# Mutating a minibinder against a BadM/Rrf2 regulator

The binder covered a surface formed by two neighbouring helices, the loop between them and a stretch near the C-terminus of its target, a bacterial transcriptional regulator of the BadM/Rrf2 family.

Target sequence: MNGIFQVSEAISLALHGMGILALAGKRMRIREMAKAVEASEAHMAKVFQRLVRAGLVGSVRGPAGGFELLKKPSEISLYVVYRAIEGDLRPKSCVLGLSRCPFRECMFGDFPNRVYEEFTDHLKSRSLGELVGFEDETSGRGWIDGSQGNAQDNNHRQG

Starting binder, 87 residues: SEEVVRLFEELMEIAREYEFPRRVYNNFRSQREMARQGDPGLNYMARMFRNLFEALANQETGEQKRVFERMVAIYDRIIALVRAAQS

A model of the two together, with the target as the first chain:
């Protein structure tokens, strides 16, 4: 248990894996992403299949294949990533998991809903782009060397 | 430590010289600040970036490969120093 909220390993892998794709700015294989975040390939692959189903990541097969972001990092809210992995996790009827509450009123009142709303509002207010320091641009850039696109990267430097 | 800070400044200089994307330069600057503050998260960030540059080097040839390999070497030094300071 880490802190008052449990963030699943799947959410961590999704955010860090998508962060790696955003930083790289190019397609990456699952093995490479898994190594970068120090996770198993099998677990990372399962997480990324959920991201593919959600339309956040594309998958390309073959020797030059791998995964890539389908939207600009600035257009991907952390809430959309959270929802893609956990689904709609609005608190159920009972925090304790009881099918029937033995009390006349819930001992927690509306507190679980308020916590959920604050949590999801925070995620909606943040983007993957903010998380990785991505600056919006009109064209994809490769890295330096041998690429004609390297000359364009000067326009995106900020101190 | 001051040596770790200097190594991040070397990474930033390489990023500027070779026209790395702004997002990369900004992350080096952020990690340098973590080093100045003794932030315990620096170890994980440095390992993640080290492994990212290794993956990028493996996808490339020529000078681009050599530059990424240089970044890996610098990160290996950073990681060693960060671990030594925590022992």
């Amino acid at each position: 248990m880490n802190g008052i909220f449990q963030v699943s390993e799947a959410i961590s892998l999704a955010l860090h894996g998508m962060g790696i794709l955003a930083l790289a700015g190019k397609r990456m294989r699952i093995r490479e992403m898994a190594k970068a975040v120090e996770a198993s390939e099998a677990h990372m692959a399962k997480v990324f299949q959920r991201l593919v189903r959600a339309g956040l990541v594309g998958s390309v097969r073959g020797p030059a294949g791998g995964f890539e972001l389908l939207k600009k990092p600035s257009e991907i809210s952390l809430y959309v990533v959270y929802r893609a992995i956990e689904g709609d996790l609005r608190p159920k009827s009972c925090v304790l998991g009881l099918s029937r509450c033995p009390f006349r009123e819930c001992m927690f009142g509306d507190f679980p809903n308020r916590v959920y709303e604050e949590f999801t509002d925070h995620l909606k207010s943040r983007s993957l782009g903010e998380l990785v320091g991505f600056e919006d641009e009109t064209s994809g850039r490769g890295w330096i060397d041998g690429s004609q696109g390297n000359a364009q990267d000067n326009n995106h430097r900020q101190g | 430590s001051e040596e770790v800070v200097r190594l991040f400044e070397e990474l930033m200089e390489i990023a500027r010289e070779y026209e790395f994307p702004r997002r990369v330069y900004n992350n080096f600057r952020s990690q340098r600040e973590m080093a100045r503050q003794g932030d315990p998260g620096l170890n994980y960030m440095a390992r993640m970036f080290r492994n990212l540059f290794e993956a990028l080097a493996n996808q490339e040839t020529g000078e681009q490969k050599r530059v990424f390999e240089r970044m890996v070497a610098i990160y290996d030094r950073i990681i060693a120093l960060v671990r030594a300071a925590q022992s």

Every structure and binding outcome here was computed, and none was measured. Each design was compared with the working design, the best one up to that point.

## The rim at target E32

For the R29S/A55G/Q59E design, the predicted strength of binding shrank. Binder A55 had packed against target E32, a contact that glycine lost. Binder Q59 had hydrogen-bonded to E32, whereas glutamate put a like charge beside it while forming a salt bridge with target K26. Position 29 made no lasting contact either way. Lost packing and glycine's poor fit to helices may have contributed, but no mutation was isolated.

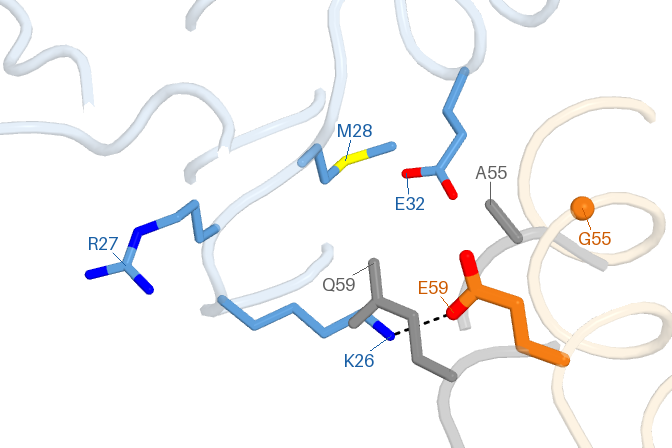
Q59E and A55G near target K26, M28 and E32, with old side chains gray, new ones orange and target residues blue. Only one of the repeated predictions is pictured each time, with dashes for its possible hydrogen bonds; a bond that most other predictions lack is treated as absent in the text.

## The patch around target L23

With V24F, the modelled interaction was reinforced, and this became the working design. In binder helix 2, valine had rested on target W143, whereas phenylalanine only grazed target L23. The binder shifted, and its F53 and L56 also left W143. These contacts did not explain the gain, though the larger ring may have favored a different seating.

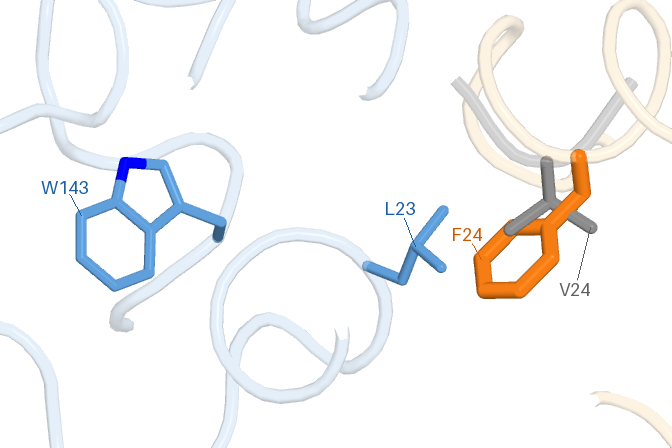
V24F with target L23 and W143.

Against the working design, L52K was predicted to bind far more weakly. Binder L52, in helix 3, had nestled among target I20, L23, A24 and M28. No reliable pose emerged with lysine, probably because burying a charge among nonpolar side chains is costly.

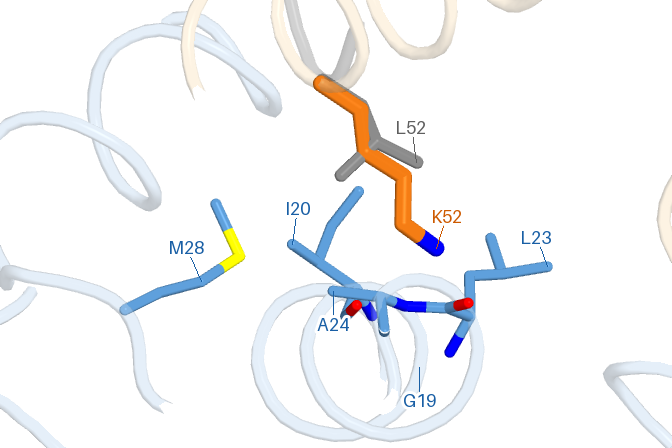
L52K laid onto the earlier pose, among target I20, L23, A24 and M28.

Swapping in N27L/R47L/F49L left a weaker predicted binder. Leucine at binder position 27 packed against target L23, which asparagine had only brushed, but shortening binder F49 nearly removed its contact there. R47L kept its packing on target E38 and forfeited the salt bridge. Those losses plausibly outweighed the new packing, which included binder L56 on target W143.

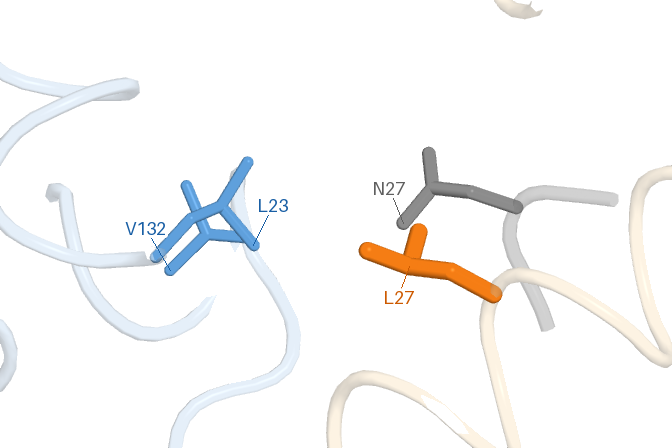
N27L beside target L23 and V132.

## The flanks of the patch

For S30A/E33Q/Q59K, predicted binding grew stronger, and all three mutations entered the working design. Binder Q59 had by now only skimmed the target. Lysine formed a salt bridge with target E32, hydrogen-bonded to the backbone of target R27 and packed on target M28, which binder L52 no longer touched. Binder positions 30 and 33 stayed clear of the target, while the backbone of binder R22 gained a hydrogen bond to target E137. The gain could be credited only to the set.

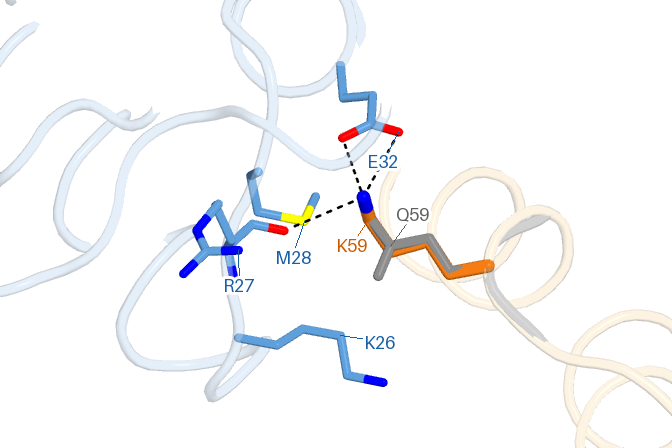
Q59K near target R27, M28 and E32, with the old binder laid onto the new pose.

With Y18Q/F24M/E63R, the computed interaction was badly undermined. Binder Y18 lost its packing on target W143, and position 63 lost a glancing contact there. Binder F24 had been lying against target L23 and I144, while methionine met L23 and W143. The bond from binder R22 to target E137 also disappeared. Removing aromatic surface was one possible cause.

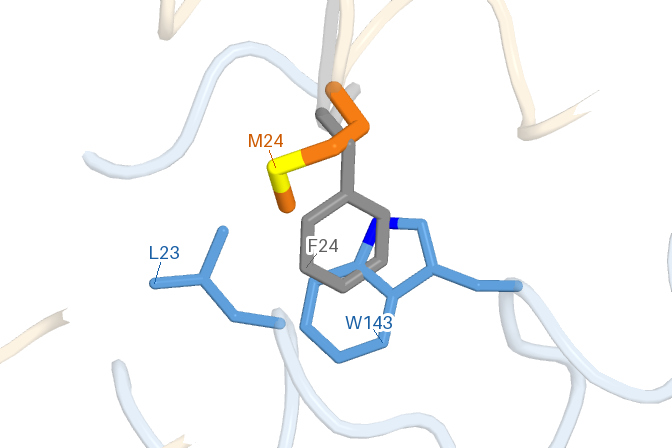
F24M with target L23 and W143, the old binder laid onto the new pose.

Next to the working design, F49Q/E60W/F68L was expected to bind much more weakly. Binder F49 had packed on target L23, binder E60 had paired with target K26, and binder F68, in helix 4, had touched target I144. The model could not place the variant with confidence. A polar glutamine facing L23 was a reasonable suspect, though an untested one.

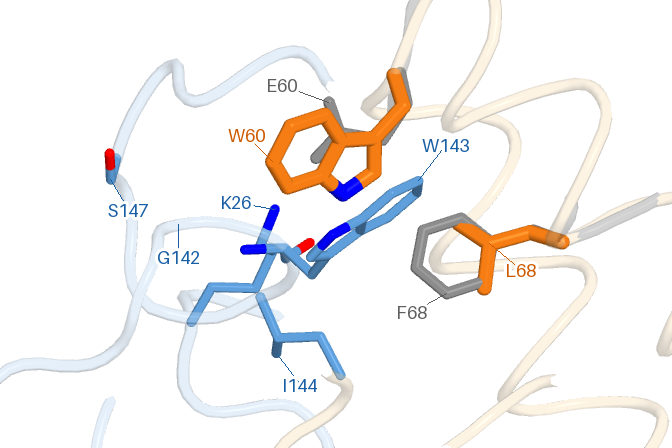
E60W and F68L laid onto the earlier pose, near target K26, W143 and I144.

Introducing N51D left a far weaker binder in the prediction, with no dependable pose. Binder N51 had packed on target K35 and A36 and hydrogen-bonded to the K35 backbone. Aspartate is nearly the same shape, but it is charged and cannot donate a hydrogen bond. The site therefore probably needed the amide as a donor to a backbone carbonyl.

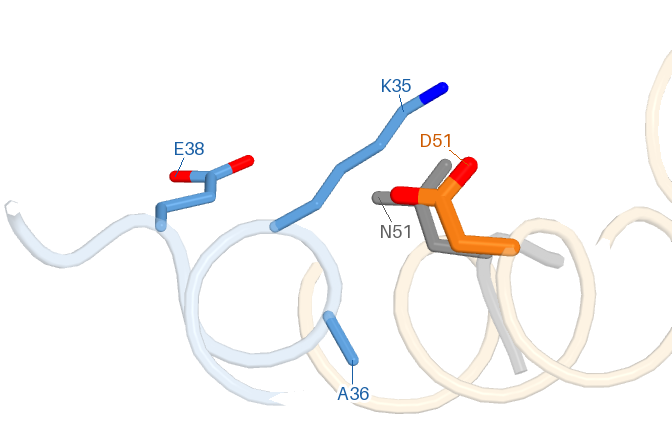
N51D beside target K35, A36 and E38.

For F24L/R47Q/L56F, the predicted strength of binding fell sharply. The mutations removed the binder ring that lay on target L23 and I144, neutralized the partner of target E38, and enlarged the binder leucine resting on target K26. No trustworthy pose remained to tell these effects apart.

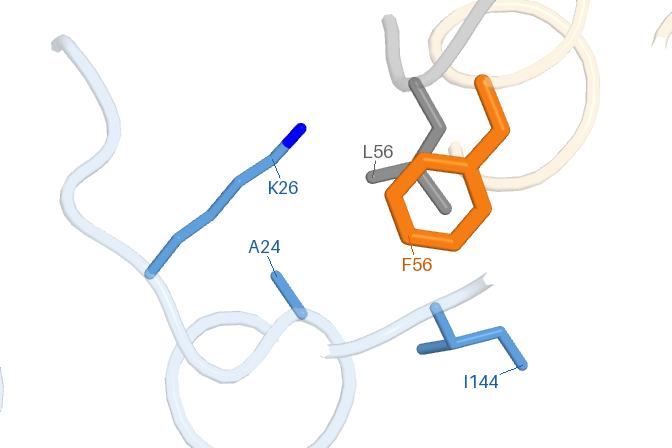
L56F near target A24, K26 and I144.

After E63G, the modelled interaction was essentially undisturbed, and the working design stood. Binder E63, in helix 4, had only brushed target W143, so glycine presumably had little to lose. Elsewhere, binder R22 traded its bond to target E137 for packing on target E135, and binder K59 left target M28.

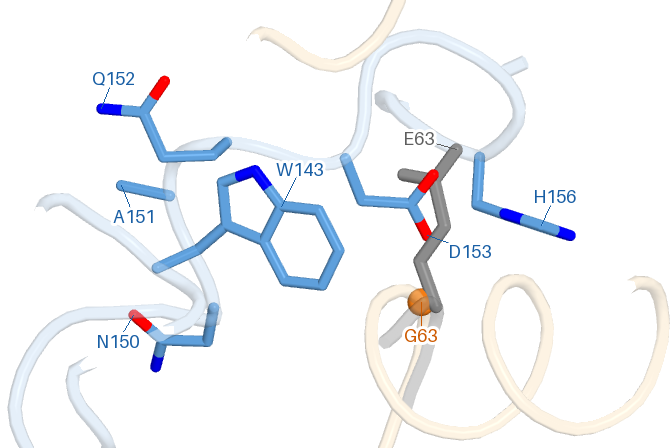
E63G with target W143 and nearby C-terminal residues, including Q152 and H156.

## Helix 2 and the target backbone

Compared with the working design, R23L was predicted to bind far more weakly. Binder R23 had hydrogen-bonded to the backbone of target A22 and L23, packed on target L23 and F134, and formed a salt bridge with target E137. Leucine retained only the packing on target L23, and the binder moved.

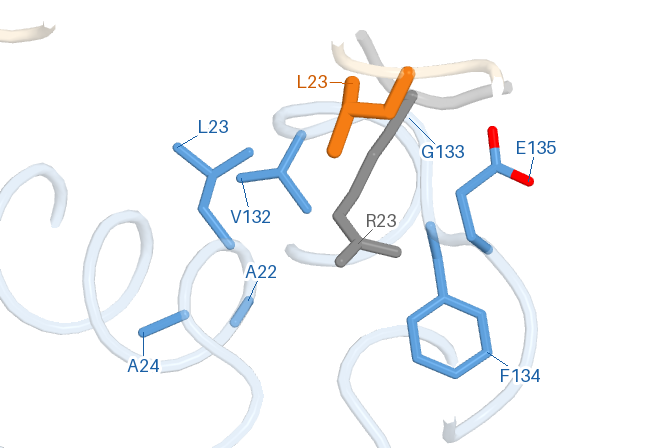
R23L near target A22, L23 and F134.

Putting in R23F likewise left a much weaker predicted binder, this time without a credible pose. A larger nonpolar group evidently could not replace arginine either. Both results suggested that its polar tip mattered, since neither substitute could donate hydrogen bonds or pair with an acid.

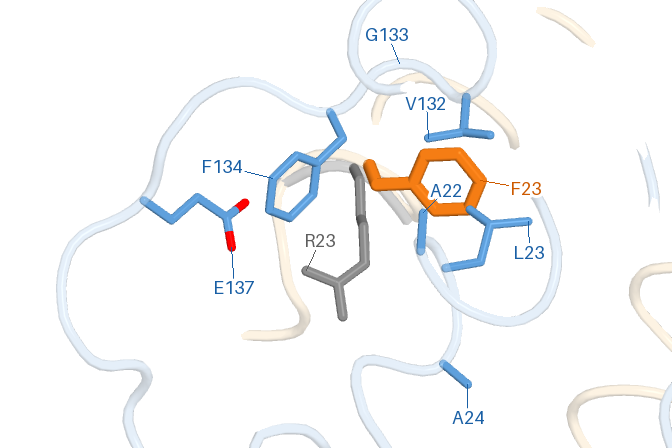
R23F laid onto the earlier pose, near target A22, L23, F134 and E137.

## The end of helix 3

For F20I/M45K/A55F, the computed strength of binding grew, and this became the working design. Binder A55 had touched only target E32, whereas phenylalanine spread across target K26, M28 and E32. Binder position 20 gave up target W143 and I144, and position 45 stayed out of contact.

The binder also shifted. Its N26 and N51 gained hydrogen bonds to the backbone of target G133 and A36, respectively, and its M48 reached target V37. Binder R50 moved away from the like charge of target K35, though binder N51 and K59 lost some packing. The new ring was a plausible contributor but was never tested alone.

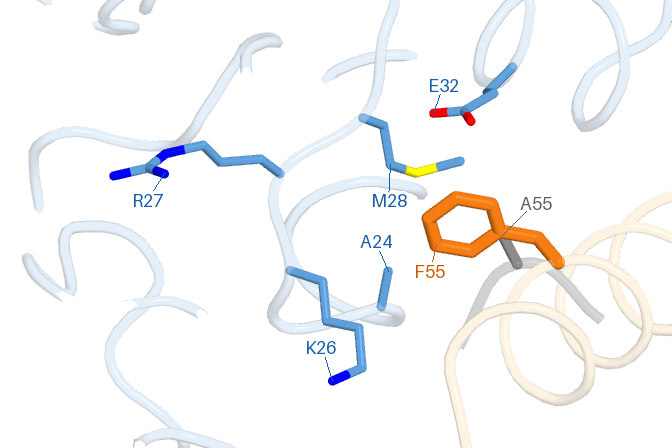
A55F with target K26, M28 and E32.

With E60V, the predicted interaction held about steady, so the mutation was not kept. Binder E60, in the loop after helix 3, lost its salt bridge to target K26, and the pose shifted. Water may have competed with this peripheral pair enough to make it dispensable.

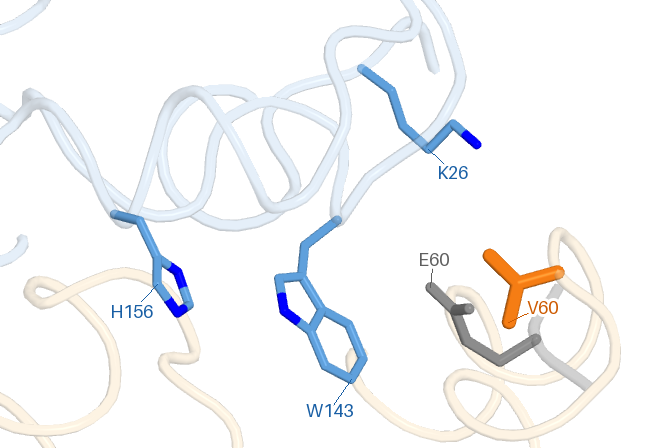
E60V near target K26, W143 and H156.

K59E and the working design were predicted to bind about equally, and lysine stayed. Glutamate still packed on target K26, but a like charge replaced the salt bridge to target E32, and the binder shifted. This tolerance cautioned against explaining the earlier Q59E and Q59K designs by that charge alone.

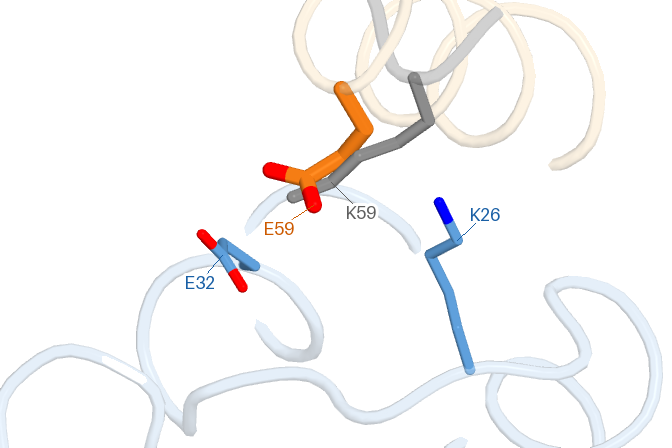
K59E beside target K26 and E32.

## The whole interface

The best design overall carried F20I/V24F/S30A/E33Q/M45K/A55F/Q59K. Its interface was modelled with confidence, and it was predicted to bind far better than the starting binder.

Final binder: SEEVVRLFEELMEIAREYEIPRRFYNNFRAQRQMARQGDPGLNYKARMFRNLFEFLANKETGEQKRVFERMVAIYDRIIALVRAAQS

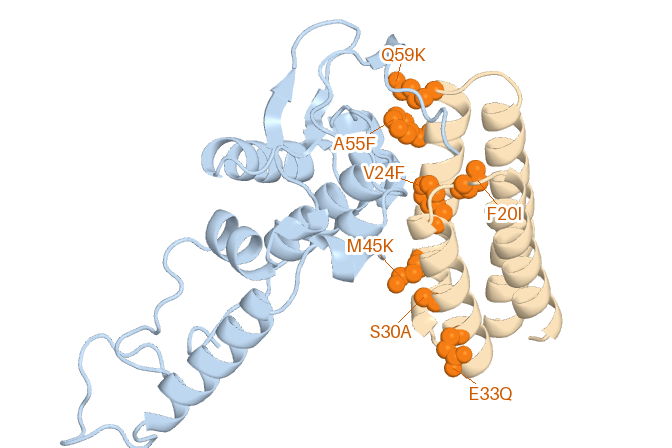
The final complex, with the target pale blue, the binder pale orange and side chains that differ from the start as orange spheres.

The predictions favored a nonpolar centre, with binder M48, F49 and L52 covering the patch around target I20 and L23. Phenylalanine was preferred over valine at binder position 24. Single mutations also supported two hydrogen-bond donors facing the target backbone: binder R23 at target L23, and binder N51 at target K35 and A36. Evidence for binder F55 over target M28, and binder R47 against target E38, came only from combined mutations.

The predictions argued against lysine at binder position 52, aspartate at 51 and nonpolar replacements at 23. They were largely indifferent to the single changes tried at binder positions 59, 60 and 63, so this target appeared to reward central packing and backbone hydrogen bonds more than charge pairs at the rim.